Mutating a minibinder against a GIY-YIG domain-containing protein

The starting design is a 64-residue helical minibinder that lays its third helix across strands of the target, a GIY-YIG domain-containing protein from the Bacteroidota/Chlorobiota group. All structures and effects on binding here come from computer prediction, not laboratory testing.

Target: MFDELEKYKQKDHFFFMGEEEEIYSVCNAPRAESGVYIVYALQGGGIELVYIGSSGKVNNKGKIRHQLGGLYDEIVGLHMFAKETRKKSLGQKLKAEKIEALDVYWYVTLDSENKDIPLFVKATIMQRFYEMSGRLPRWNKEF

Starting binder: MPSREEIRREYQRLLDEAARRGDLERAAETVYEAYSEHGIELNVPKASKREILKTVFRIALANQ

Backbone model:
């Protein structure tokens, strides 16, 4: 867990078990908010942090640029996978990797109380993961 | 000393019993302990699998 994420008041998580679910029906992330998300995968009884992602930007006028669909669209659009592999359902991808379930945590980092650029927060978390493990999360191919 | 298969069978029995009586917390603890202490993957009963796995996530994250 990352202590610096605890300060965000707008946060939640959702659980995805692949076989009988669609990610769009279980994802509770906001459609008009920007921030970061962390994907945990469960296999056997152990968990692995497999992805760190973000949605939203700030421009050179200081304007918050919420991406269309916000955190919700970023997650359900499967942007954690390369564009060429998104054609398979998330359930099929999990089965192929013997992943039983995902737990996805999301955090709004740009709102009325916090002005933290999503890419900066993502990079901070990515750096801490790299320091702890010597690698990136396995679905983050490069950073 | 018990074999890995003997350990797996005992943990599986404990999981099946906890799940049968609806003890999700105990079932999830059993799954987590089998994996964390022995590297053993159990067969989670289908009827309560979603709720047991949600509880395993909570336990595993709390112990990170």
């Amino acid at each position: 867990m990352f202590d610096e994420l605890e300060k965000y008041k707008q946060k939640d998580h959702f659980f995805f078990m692949g076989e009988e679910e669609e990610i769009y029906s279980v994802c509770n992330a906001p459609r008009a908010e920007s921030g970061v998300y962390i994907v945990y995968a469960l296999q056997g009884g152990g968990i692995e942090l497999v992805y760190i992602g973000s949605s939203g930007k700030v421009n050179n006028k200081g304007k918050i640029r919420h991406q269309l669909g916000g955190l919700y669209d970023e997650i359900v659009g499967l942007h954690m996978f390369a564009k060429e592999t998104r054609k398979k359902s998330l359930g099929q991808k999990l089965k192929a990797e013997k992943i039983e379930a995902l737990d996805v945590y999301w955090y709004v980092t740009l709102d009325s109380e916090n002005k933290d650029i999503p890419l900066f927060v993502k990079a901070t978390i990515m750096q801490r993961f790299y320091e702890m493990s010597g690698r990136l999360p396995r679905w983050n191919k490069e950073f | 000393m018990p074999s890995r298969e003997e350990i797996r069978r005992e943990y599986q029995r404990l999981l099946d019993e906890a799940a049968r009586r609806g003890d999700l917390e105990r079932a999830a603890e059993t799954v987590y302990e089998a994996y964390s202490e022995h590297g053993i993957e159990l067969n989670v009963p289908k009827a309560s699998k979603r709720e047991i796995l949600k509880t395993v996530f909570r336990i595993a994250l709390a112990n990170q």

Binder Leu53, Phe57 and Leu61 cover a largely hydrophobic target patch that includes Phe15, Tyr40, Leu42 and Ile47. Binder Lys49 and Arg50 form salt bridges with target Glu100 and Glu21, respectively, while Tyr35, on the second helix, rests against target Gly44 to Gly46. Each round mutates the template, meaning the best binder so far.

Round 1. Q: Is it worth mutating tyrosine 35 to phenylalanine, leucine 53 to asparagine and leucine 61 to asparagine? A: Probably not; binding is predicted to fall, with no reliable placement on the target. The leucines covered target Phe15, Leu42, Tyr40 and Ile47, which plausibly suit polar asparagine poorly.

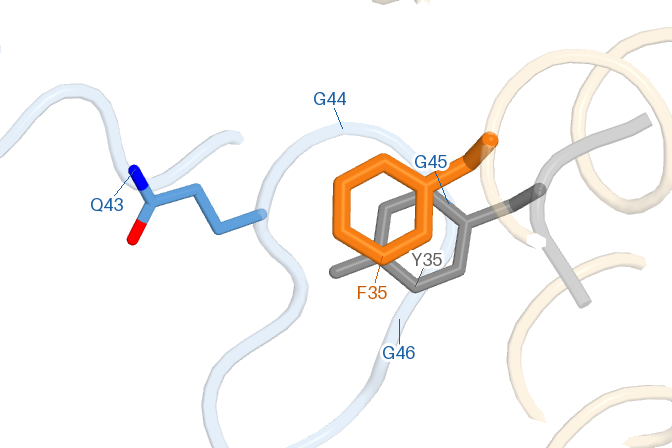
Tyrosine 35 to phenylalanine beside target Gly44 to Gly46, with the old side chain gray, the new one orange and target residues blue. In every panel, a dashed line is a polar contact in that particular model; the text goes by what most predictions agree on, which may be fewer bonds.

Round 2. Q: How does the variant with tyrosine 11 to leucine and leucine 53 to phenylalanine fare? A: It fares better in the prediction and becomes the template. Phe53 keeps target Phe15 and Leu42 and adds Met17 and Glu100, though binder Val56, Leu61 and Gln64 each lose a contact. The broader ring is the likelier cause, since position 11 has no lasting target contact.

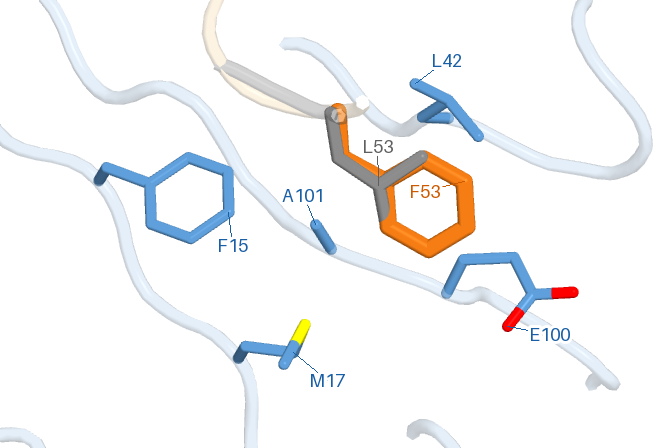
Leucine 53 to phenylalanine among target Phe15, Met17, Leu42 and Glu100.

Round 3. Q: Would skipping lysine 49 to methionine, arginine 50 to leucine and phenylalanine 53 to tyrosine mean missing a better binder? A: No; predicted binding declines sharply and the docking becomes uncertain. All three original residues touched target Met17. Leucine cannot replace Arg50's salt bridge with target Glu21, and tyrosine may bury a hydroxyl.

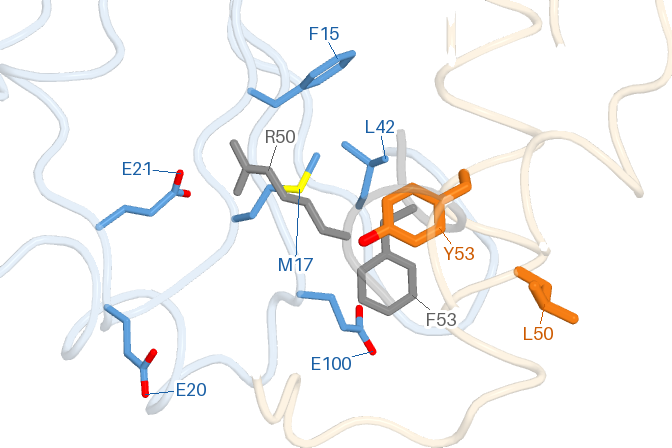
Phenylalanine 53 to tyrosine and arginine 50 to leucine near target Phe15, Met17 and Glu21.

Round 4. Q: Is binding diminished by glutamate 41 to aspartate? A: Yes, the prediction shows it diminished. Both side chains are acidic and lie against target Gly44, so the contacts do not explain the loss.

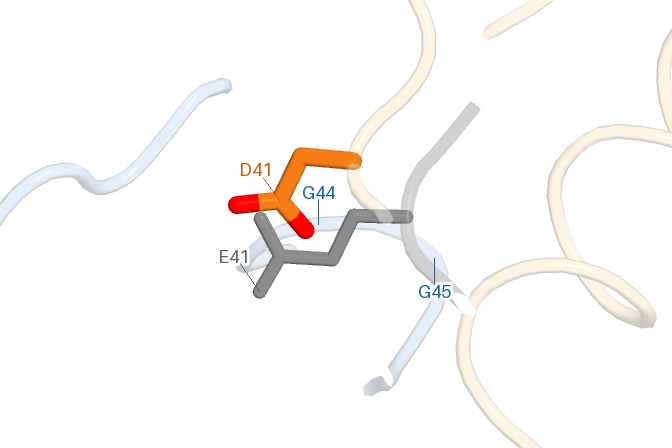
Glutamate 41 to aspartate beside target Gly44 and Gly45.

Round 5. Q: Which way does binding shift with glutamate 25 to aspartate, tyrosine 32 to phenylalanine, phenylalanine 53 to tyrosine and phenylalanine 57 to isoleucine? A: Steeply downward in the model, leaving no dependable binding position. Positions 25 and 32 had little or no target contact, so suspicion falls on the two phenylalanines, which covered target Phe15 and Leu42.

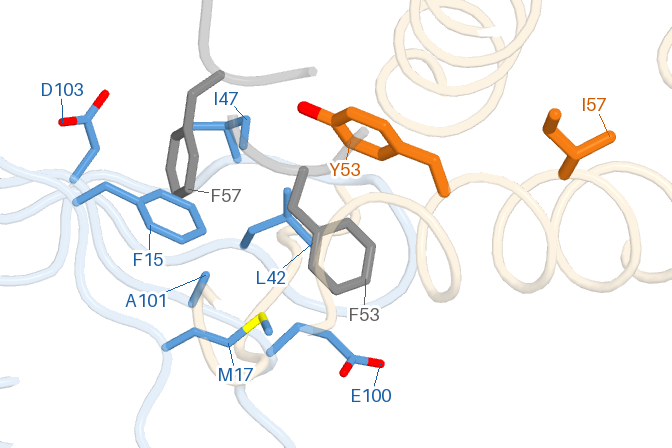
Phenylalanine 57 to isoleucine and phenylalanine 53 to tyrosine, overlaid on the earlier pose near target Phe15, Leu42 and Ile47.

Round 6. Q: If the template acquires isoleucine 40 to glutamine, phenylalanine 53 to glycine, alanine 60 to isoleucine and glutamine 64 to phenylalanine, where does binding go? A: Far downward, the model suggests, with no clear docking. Glycine removes the ring over target Phe15 and Leu42, while Ile60 may crowd target Ile47.

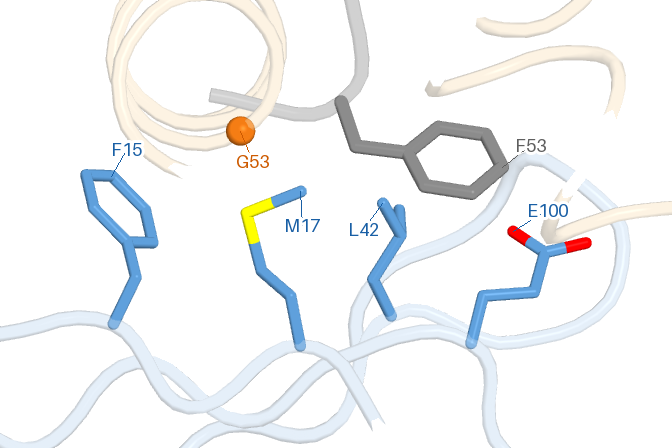
Phenylalanine 53 to glycine near target Phe15, Met17 and Leu42.

Round 7. Q: Are tyrosine 35 to arginine, glutamate 41 to tyrosine and lysine 54 to arginine worth making? A: Probably not; a large loss is predicted and the placement is unreliable. Tyr35 and Glu41 both lay against target Gly44, and Lys54 against target Phe15. Flexible arginine may cover the glycine loop less well than a flat ring.

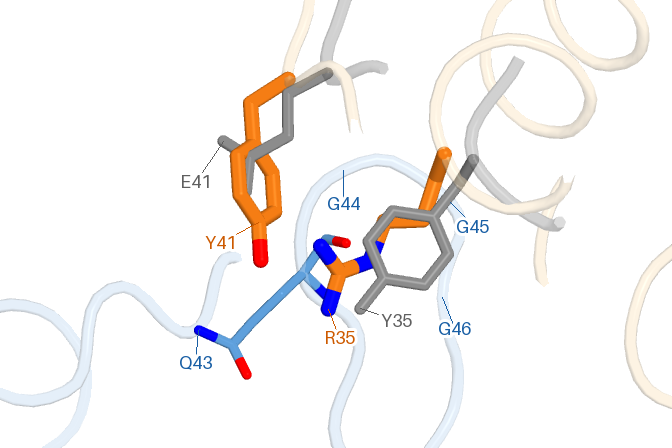
Tyrosine 35 to arginine and glutamate 41 to tyrosine beside target Gln43 to Gly46.

Round 8. Q: How does tyrosine 35 to serine with lysine 54 to valine compare with the template? A: It fares much worse in the model and finds no convincing position. Both side chains shorten, probably giving up contact with target Gly44 to Gly46 and Phe15. Valine also favors helices less than lysine does.

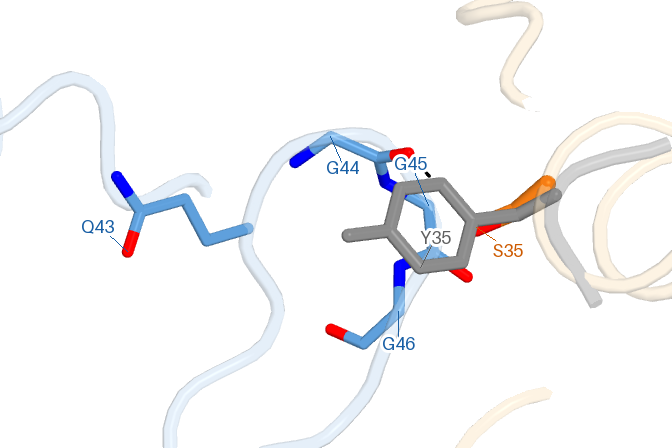
Tyrosine 35 to serine beside target Gln43 to Gly46.

Round 9. Q: Would passing over tyrosine 32 to arginine, lysine 49 to leucine, phenylalanine 53 to valine and phenylalanine 57 to lysine forfeit a better binder? A: No; expected binding drops heavily and the complex is poorly defined. Lysine would put a charge where Phe57 nestled among target Tyr40, Leu42 and Ile47, while Val53 offers less surface than the ring did.

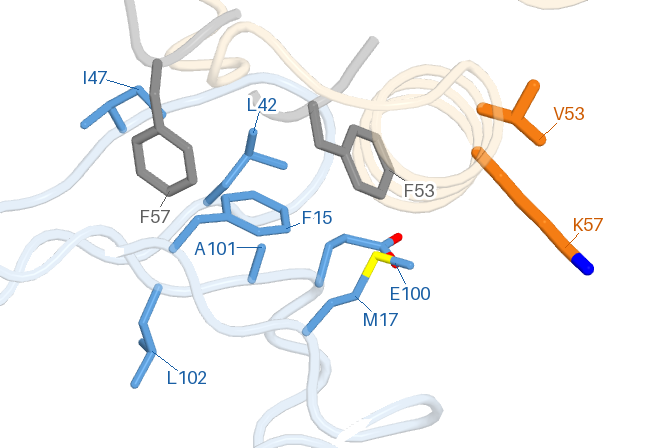
Phenylalanine 57 to lysine and phenylalanine 53 to valine, overlaid on the earlier pose near target Phe15, Leu42 and Ile47.

Round 10. Q: Do tyrosine 35 to phenylalanine and lysine 49 to isoleucine diminish binding? A: Yes, greatly, according to the prediction, which yields no trustworthy arrangement. The original residues touched the target's glycine loop and Met17, respectively. Both lose polar groups, but those contacts do not explain so large a drop.

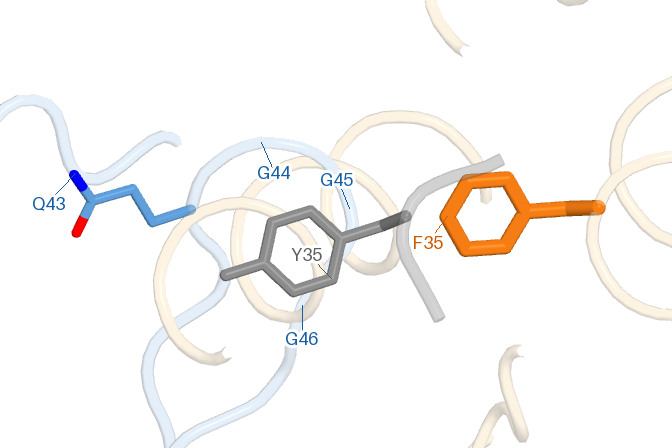
Tyrosine 35 to phenylalanine, overlaid on the earlier pose beside target Gln43 to Gly46.

Round 11. Q: In which direction do threonine 30 to isoleucine, tyrosine 35 to histidine and valine 56 to leucine move binding? A: Upward: computed binding improves, and this becomes the template. His35 still covers target Gly45 and Gly46 and now hydrogen-bonds to the exposed Gly44 backbone. Longer Leu56 keeps target Leu42 and adds Gly45. Either could help, while Ile30 makes no persistent target contact.

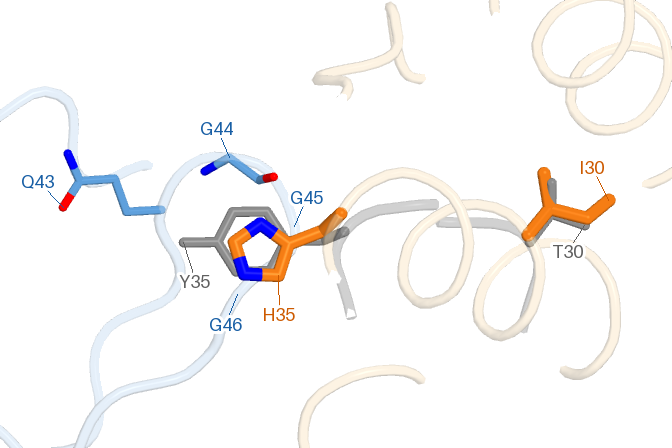
Tyrosine 35 to histidine and threonine 30 to isoleucine, with target Gln43 to Gly46.

Round 12. Q: Suppose the template gains glutamate 33 to valine, alanine 60 to glycine, leucine 61 to isoleucine and asparagine 63 to serine; how does binding respond? A: It is predicted to rise, and all four carry forward. Ile61 retains target Tyr40 and Tyr105, while positions 33 and 63 have no regular target contact. Gly60 only grazes target Ile47, and losing the methyl may make room for the new hydrogen bond from binder Gln64 to that residue's backbone.

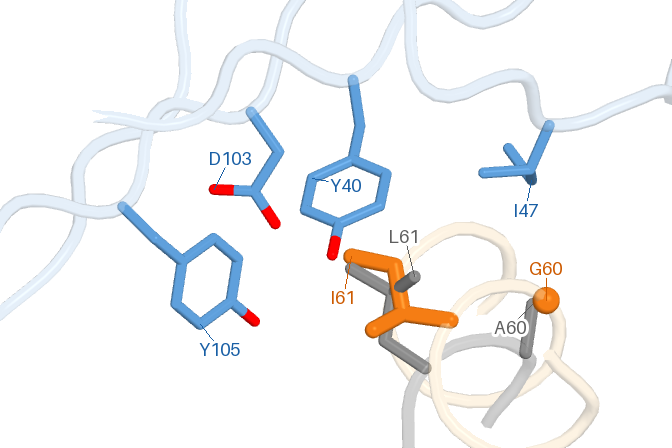
Leucine 61 to isoleucine and alanine 60 to glycine near target Tyr40, Ile47 and Tyr105.

Round 13. Q: Is phenylalanine 53 to leucine with phenylalanine 57 to asparagine worthwhile? A: Probably not; predicted binding falls steeply, without a well-defined complex. Leucine docked at position 53 in the starting design, so the likelier cause is small, polar Asn57 replacing the ring among target Phe15, Tyr40 and Leu42.

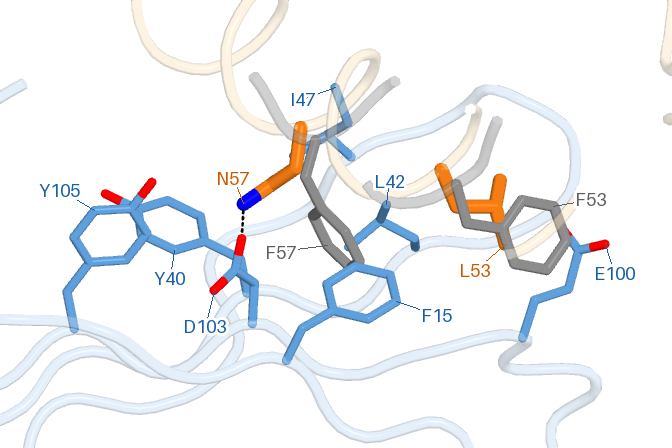
Phenylalanine 57 to asparagine and phenylalanine 53 to leucine near target Phe15, Tyr40 and Leu42.

Round 14. Q: How does threonine 55 to arginine fare? A: It fares better in the model and joins the template. Neither residue consistently touches the target, so contacts offer no explanation. Arginine's greater helix preference might steady the third helix.

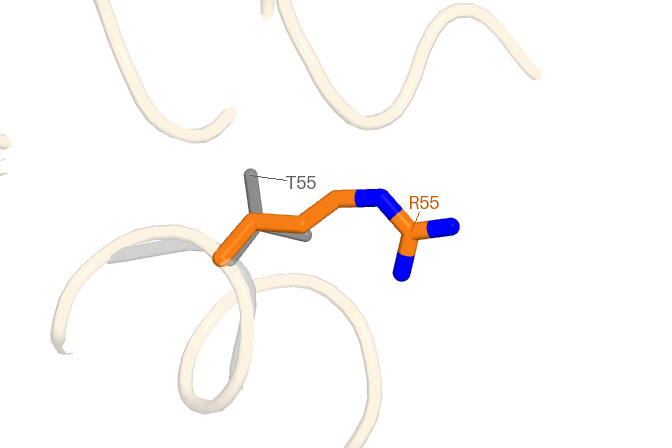
Threonine 55 to arginine, with no target residue close enough to draw.

Round 15. Q: Would omitting glutamate 41 to arginine, lysine 49 to tyrosine, leucine 56 to isoleucine and glutamine 64 to asparagine mean missing a better binder? A: No; modelled binding declines. Arg41 turns a like-charge approach to target Glu100 into a salt bridge, and Ile56 trades target Gly45 for Ile47. However, Tyr49 only brushes target Met17, Asn64 loses the backbone hydrogen bond, and binder Arg50 and Phe53 leave target Phe15. These losses apparently outweigh the gains.

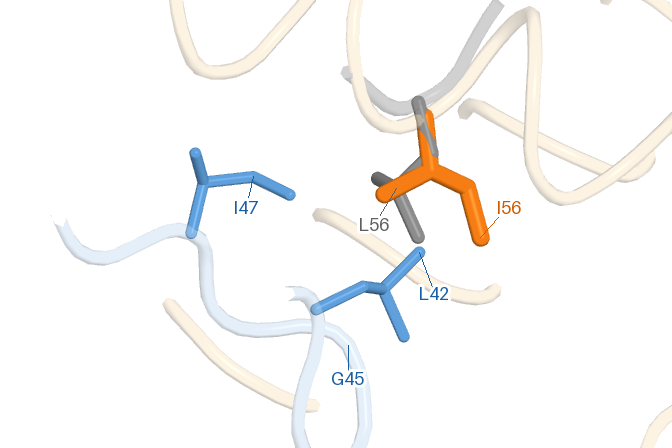
Leucine 56 to isoleucine beside target Leu42, Gly45 and Ile47.

Round 16. Q: Is binding diminished by histidine 35 to tyrosine, phenylalanine 53 to leucine and phenylalanine 57 to isoleucine? A: Yes, the predicted loss is large. Tyr35 lacks the hydrogen bond to target Gly44, Leu53 loses target Phe15 and Met17, and Ile57 keeps most contacts but loses target Ala101. New contacts from binder Arg58 to target His13 and Asp103 apparently cannot compensate.

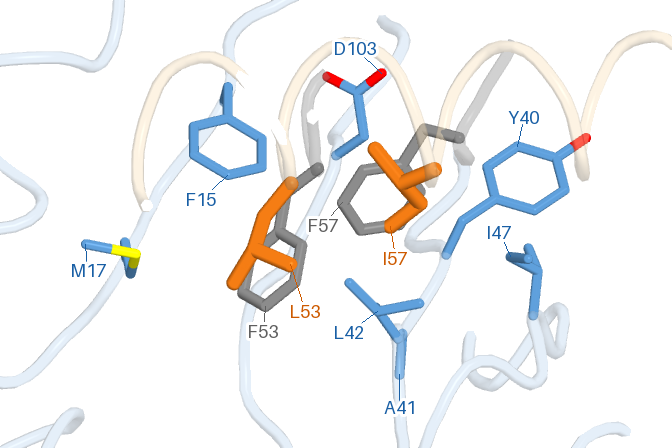
Phenylalanine 57 to isoleucine and phenylalanine 53 to leucine near target Phe15, Met17 and Leu42.

The best design carries the mutations from rounds 2, 11, 12 and 14. It is predicted to bind far better than the start, with a confidently modelled interface.

Final binder: MPSREEIRRELQRLLDEAARRGDLERAAEIVYVAHSEHGIELNVPKASKREIFKRLFRIGIASQ

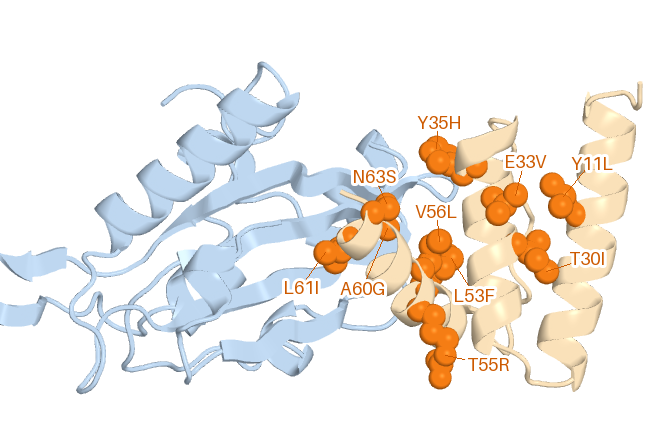
The final complex, with the target pale blue, the binder pale orange and side chains that differ from the start as orange spheres.

The predictions favor phenylalanines at binder positions 53 and 57 over the target's Phe15 and Leu42 patch, flanked by aliphatic Leu56 and Ile61. At the edges they favor a polar ring, His35, and Gln64 for backbone hydrogen bonds to target Gly44 and Ile47, with Arg50 pairing with target Glu21 and long lysines at 49 and 54 lying on target Met17 and Phe15. Away from the interface, they favor arginine over threonine at 55. They discourage shortening Glu41 to aspartate and putting small, polar or charged residues at 53 or 57. Most of these preferences are inferred from mutations made together; only those at 41 and 55 are tested alone.